# Mutating a nanobody against a CaMKII association-domain protein

The target is a calcium/calmodulin-dependent protein kinase II (CaMKII) association-domain-containing protein from Zetaproteobacteria.

Target sequence, possibly a single domain: MRYILLLVALFFSACTDLDKSQIDELLDQRNASISQKNIETYTDLLSQSYLDNAGHEAIKSMQHIFATFEKIEMVSRDRRIQINGKNHAICEQTYVLKVFSDNEWRKMVKREQLKFERENGHWKISSGL

Starting nanobody, numbered sequentially rather than by an antibody scheme: QVQLVESGGGSVQAGGSLRLSCAASGKNFLLLAVGWFRQAPGKEREGVAALAYLLGKTYYADSVKGRFTVSLDNAKNTVYLQMNSLKPEDTALYYCAASVVLGKNLLSPSAYAYWGQGTQVTVSA

Nothing here is measured: all structures and effects on binding are a model's predictions.

## L54P

What happens when proline replaces the binder's L54 in CDR2?

The variant ranks far lower than the starting sequence. L54 rests against a hydrophobic patch formed by the target's F69, V99 and M108, whereas the proline variant cannot be placed on the target with confidence. Proline has less reach and restricts the backbone, and either could unsettle the loop.

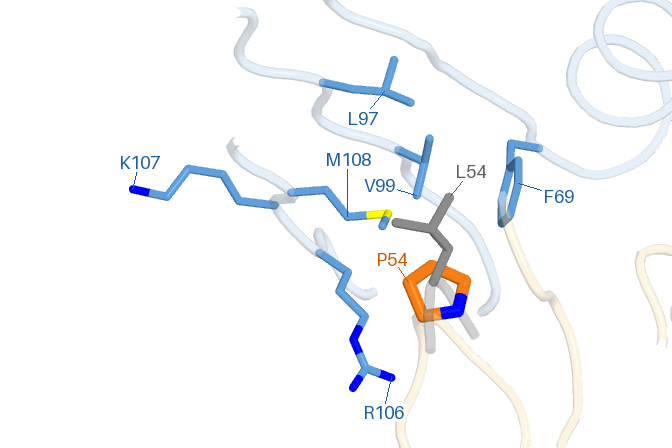
L54P near the target's F69, V99 and M108, with the old side chain gray, the new one orange and target residues blue. Here and below, any dashes link polar atoms that lie close in one sampled model; the text counts only contacts that most of the models share.

## V100A

How does the binder respond to trimming V100 in CDR3 to alanine?

Its rank is essentially unchanged, and the starting sequence remains the parent. Valine touches the target's helical E57 and S61 and makes a backbone hydrogen bond to S61. Alanine gives up the packing but keeps the bond, suggesting that valine's extra methyl groups contribute little.

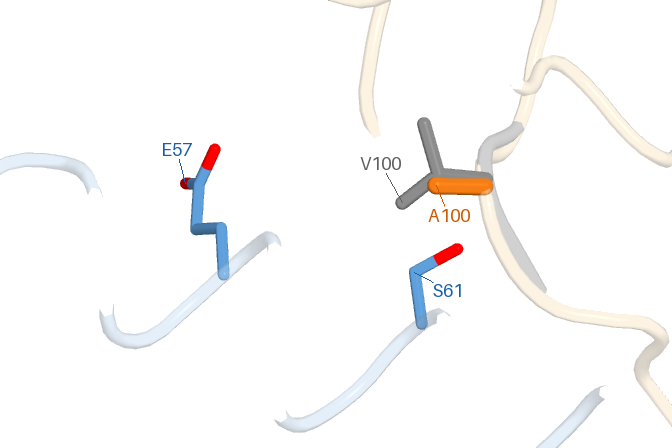
V100A beside the target's E57 and S61.

## L32W

What does tryptophan do in place of L32 in CDR1?

It ranks far lower than the parent sequence. Leucine lies against the target's H64 and I65. Tryptophan keeps these neighbors, reaches T68 and F69, and hydrogen-bonds to S61, but the binder's L102 loses its packing and backbone hydrogen bond with H64. The large ring may crowd CDR3 off the helix, at a cost its own contacts do not repay.

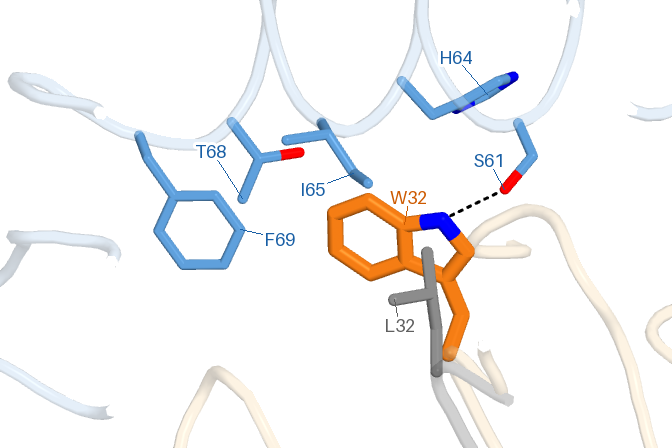
L32W with the target's S61, H64, I65, T68 and F69.

## L102F

How does phenylalanine compare with leucine at CDR3 position 102?

L102F ranks higher and becomes the parent sequence. Leucine's packing and backbone hydrogen bond both involve the target's H64. Phenylalanine preserves them and extends to T68 and F69, so its broad ring probably covers this surface better. The gain comes even though the binder's L55 loses a backbone hydrogen bond to the target's R106, and the binder's K57 loses a salt bridge to the target's D102.

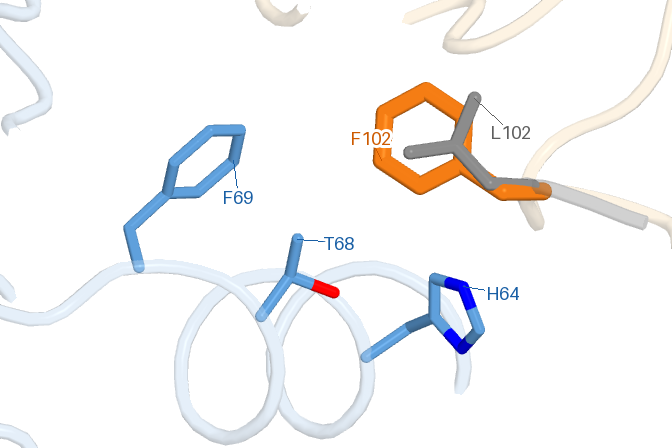
L102F beside the target's H64, T68 and F69.

## V101T

What follows from putting a hydroxyl group at CDR3 position 101?

V101T ranks about level with the parent sequence and is not adopted. Threonine has nearly valine's shape and meets the same target residues, K60 and H64. Both have polar groups, which may explain why a hydroxyl is tolerated here.

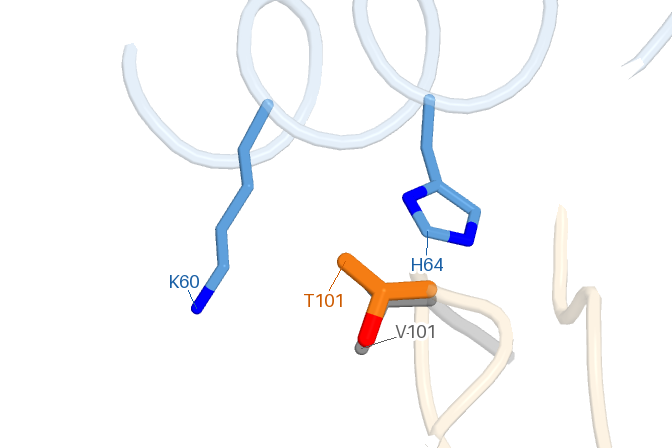
V101T next to the target's K60 and H64.

## L55R+F102L+L106G

How does the binder fare with arginine at CDR2 position 55, plus leucine at 102 and glycine at 106 in CDR3?

The combination ranks lower than the parent sequence. R55 adds the target's T68 to the F69 contact that leucine makes. L102 still reaches T68 and F69 but lacks phenylalanine's packing and backbone bond with H64. Binder position 106 has no steady target contact with either residue.

Elsewhere, the binder's N74 gains a hydrogen bond to the target's K110, while its L32 and V101 lose touch with the target's H64 and K60, respectively. A looser hold on the helix is a plausible cause, but this variant cannot single out one mutation.

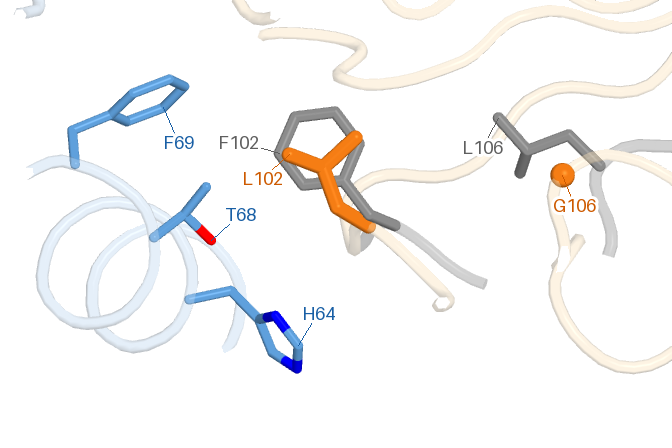
F102L and L106G, with the target's H64, T68 and F69.

## A33P

What is the effect of proline at CDR1 position 33?

The variant ranks higher, so A33P joins L102F in the parent sequence. Neither alanine nor proline makes steady contact with the target, but nearby contacts shift. The binder's N28 gains a hydrogen bond to the target's Y95 and packing with K110, and the binder's L31 meets the target's M108. Meanwhile, binder residues L30, L32 and L54 lose contact with the target's I65, H64 and M108, respectively. Proline may act indirectly, settling CDR1 into a shape that suits the target's strands.

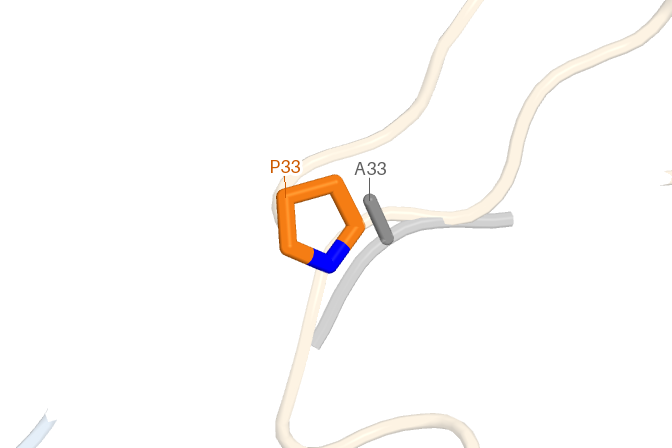
A33P, with no target residue close enough to be drawn.

## L54W

What comes of enlarging L54 in CDR2 to tryptophan?

L54W ranks far lower than the parent sequence. Leucine now sits against the target's F69 and V99, and with tryptophan no reliable binding arrangement emerges. Both side chains are hydrophobic, so the likely difficulty is fitting a double ring into leucine's space.

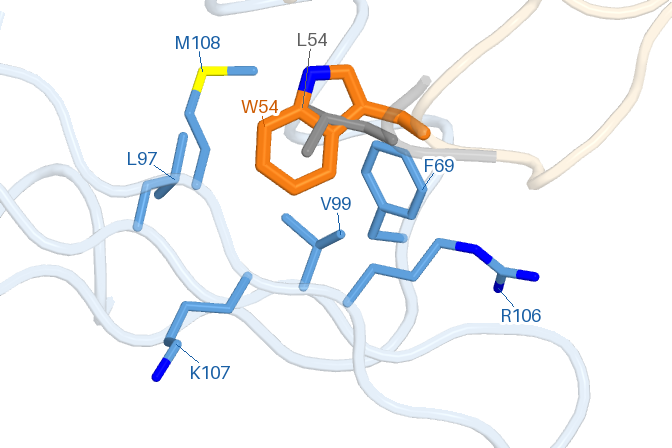
L54W among the target's F69, L97, V99 and M108.

## Y53R

How does arginine perform in place of Y53 in CDR2?

The rank falls far below that of the parent sequence. Tyrosine lies against the target's M108 and hydrogen-bonds to the backbone of its K107; arginine keeps only the M108 contact. The binder's L31 gains the target's I65, but the binder's F102 loses it, and V101 loses the target's K60. Besides removing a bond, the mutation brings positive charge toward a strand bearing R106, K107 and K110, which may add to the cost.

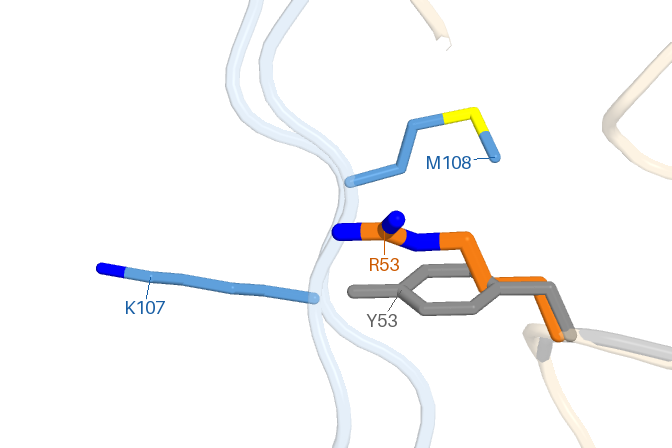
Y53R beside the target's K107 and M108.

## L54I

What happens when the binder's L54 becomes its isomer, isoleucine?

This variant ranks far lower than the parent sequence. Leucine's contacts with the target's F69 and V99 give way to a complex too uncertain to interpret. Isoleucine matches leucine in size but branches closer to the backbone. Taken with proline and tryptophan, it suggests that the site depends on leucine's particular shape.

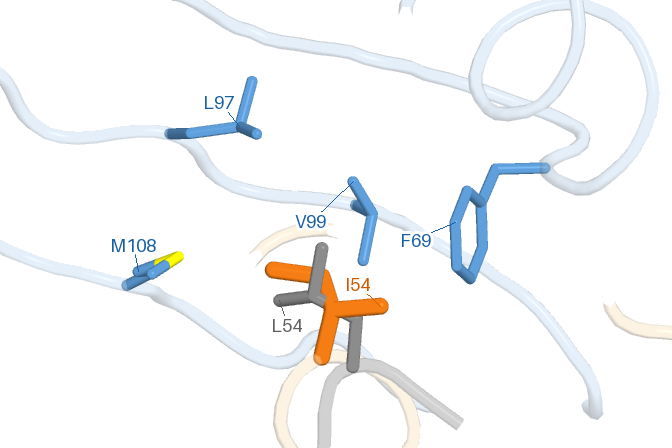
L54I near the target's F69, L97, V99 and M108.

## Y53P

Where does proline at CDR2 position 53 leave the design?

It ranks lower than the parent sequence. Proline still touches the target's M108 but cannot supply tyrosine's hydrogen bond to the K107 backbone. New packing of the binder's N28, L31 and L54 against the target's Y95, I65 and L97, respectively, apparently does not compensate. Both replacements of Y53 lose the same bond, which points to its value, and proline's lack of charge may explain its smaller penalty.

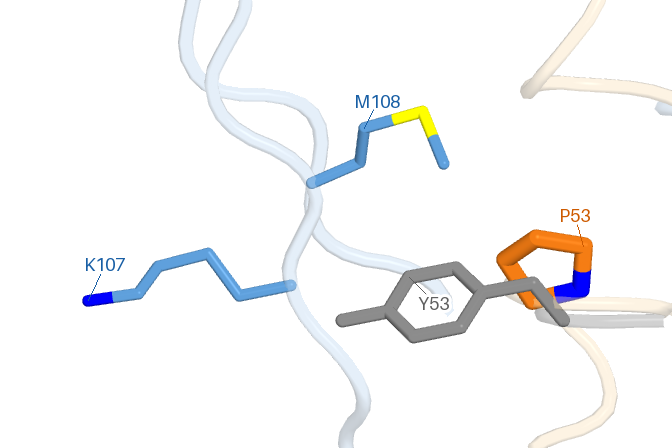
Y53P with the target's K107 and M108.

## V34N+G103S+A113D

What results from introducing polar residues at position 34 in CDR1 and positions 103 and 113 in CDR3?

Together they rank higher, and all three enter the parent sequence. None of these positions contacts the target steadily, before or after. The binder's L31 gains contact with the target's L97, while N28 loses its packing with the target's K110. These small shifts do not clearly explain the improvement. Loop shape or charge may contribute, but no single mutation can be credited.

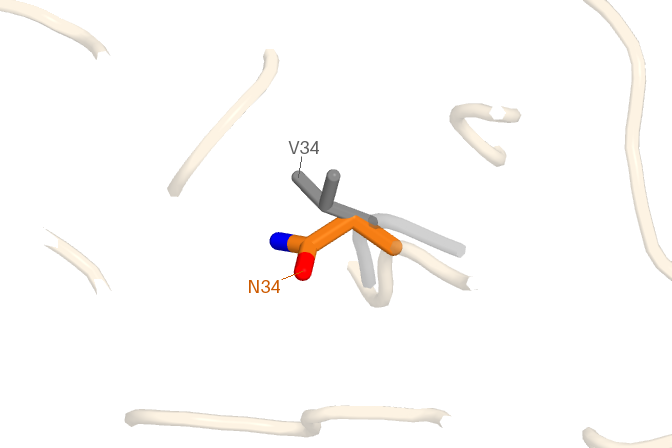
V34N, with no target residue near enough to be drawn.

## V100S

How does serine compare with valine at CDR3 position 100?

Serine ranks lower, so valine stays. Valine touches the target's E57 and makes a backbone hydrogen bond to S61, whereas serine only grazes K60 and H64. The binder's V101 and F102 also slip away from the target's K60 and H64, respectively. Alanine, in an earlier parent sequence, keeps both the S61 bond and the rank, so small size alone is an unlikely cause. Serine's polarity may instead alter how the loop sits.

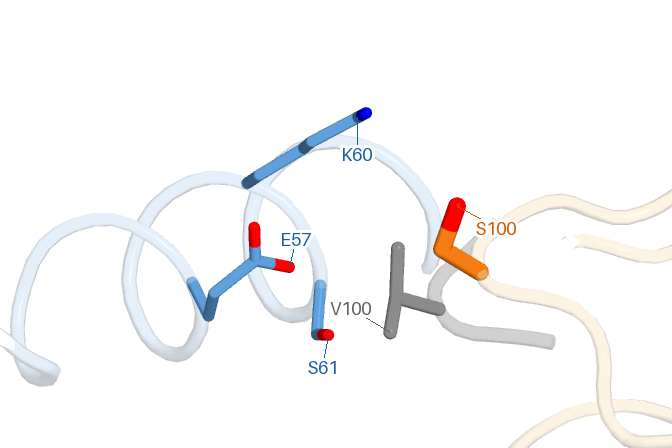
V100S near the target's E57, K60 and S61.

## L55P

What does proline do at CDR2 position 55?

L55P ranks far lower than the parent sequence. In that parent, leucine touches the target's F69 and again makes its backbone hydrogen bond to R106. With proline, the model finds no convincing placement for the binder. Proline lacks a backbone NH and limits backbone angles, so it may distort the turn that also carries Y53 and L54.

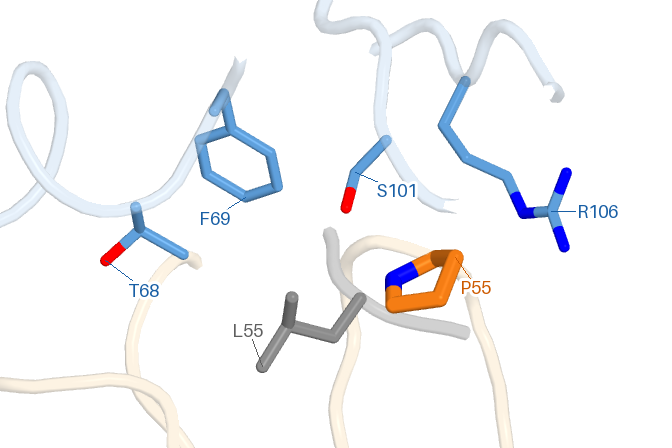
L55P with the target's T68, F69, S101 and R106.

## F102N

What happens when asparagine takes the place of F102 in CDR3?

The design ranks far lower than the parent sequence. Phenylalanine now spans the target's H64, I65, T68 and F69. Asparagine reaches only H64, through packing and a backbone hydrogen bond. The binder also loses the hydrogen bonds from Y53 to the target's K107 and from V100 to its S61, along with V101's contact with the target's K60. A small polar amide seems unable to cover this largely nonpolar patch or steady the surrounding interface.

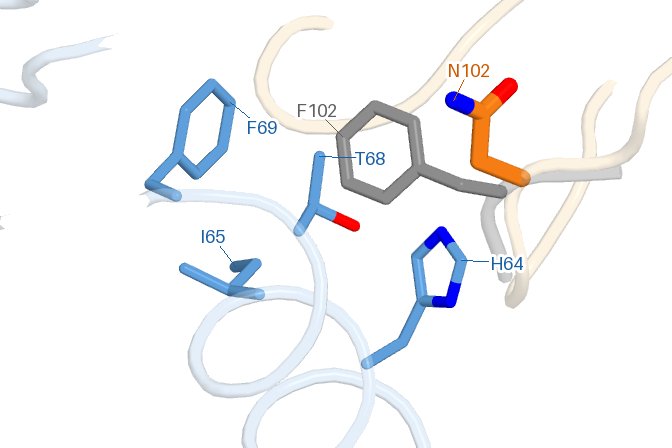
F102N beside the target's H64, I65, T68 and F69.

## F29P+L30E+K57F

How do proline and glutamate in CDR1 fare alongside phenylalanine in CDR2?

This set ranks far lower than the parent sequence. In the parent, the binder's F29 has no steady target contact, L30 brushes the target's M108 and K110, and K57 has regained its salt bridge to the target's D102. The variant yields no trustworthy complex. Phenylalanine cannot form that bridge, and proline or a new charge could reshape CDR1, but their effects cannot be separated.

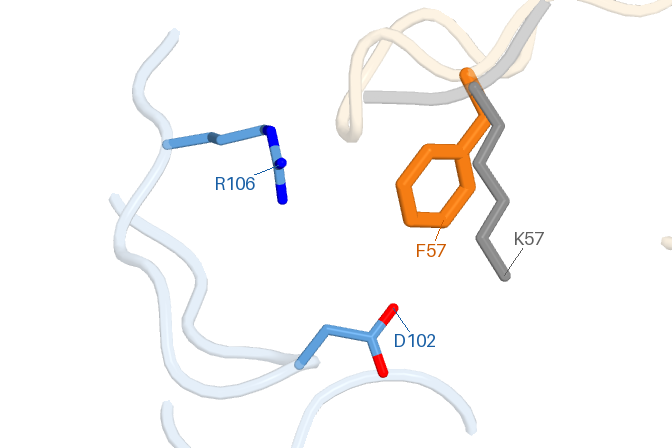
K57F near the target's D102 and R106, with the variant laid onto the parent's pose.

## F102L

What does returning CDR3 position 102 to leucine do in the current parent sequence?

It ranks far lower, and phenylalanine stays. Where the ring covers the target's H64, I65, T68 and F69, leucine makes only glancing contact with H64 and T68. The binder's V100 also loses contact with the target's E57. This single mutation supports the inference that hydrophobicity alone is insufficient here and that the ring's breadth matters.

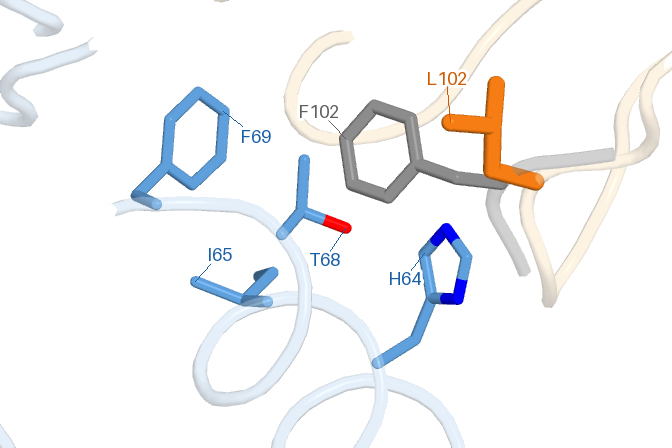
F102L with the target's H64, I65, T68 and F69.

## The resulting design

The best design carries A33P+V34N+L102F+G103S+A113D. It ranks far higher than the starting nanobody, and its interface is predicted with confidence.

Its sequence: QVQLVESGGGSVQAGGSLRLSCAASGKNFLLLPNGWFRQAPGKEREGVAALAYLLGKTYYADSVKGRFTVSLDNAKNTVYLQMNSLKPEDTALYYCAASVVFSKNLLSPSAYDYWGQGTQVTVSA

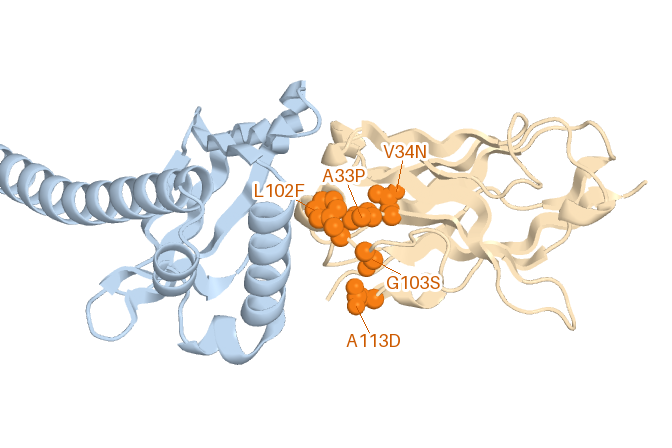
The whole final complex, with the target pale blue, the binder pale orange and side chains that differ from the start as orange spheres.

## What this target wants from a binder

The predictions favor a binder that covers the nonpolar surface shared by the target's helix and strands. In CDR3, they favor phenylalanine at 102, spanning the target's H64, I65, T68 and F69. In CDR2, they favor leucine at 54 against the target's F69 and V99, and tyrosine at 53 against M108, bonded to the K107 backbone. In CDR1, L31 meets the target's I65, L97 and M108, and L32 meets I65. Proline at 33 helps without steady contact of its own, as does V34N+G103S+A113D as a group.

Polar contacts complete the modelled interface, though their separate contributions are untested. The binder's N28 bonds to the target's Y95, framework N74 and N77 to K110, and Y114 to E57. The binder's L55 backbone bonds to the target's R106, and its K57 pairs with the target's D102. There is some latitude in CDR3, where position 101 accepts threonine and position 100 accepts alanine, which preserves the backbone bond to the target's S61.

The predictions disfavor proline at binder positions 53 to 55, arginine at 53, tryptophan at 32 or 54, isoleucine at 54, serine at 100, and leucine or asparagine at 102.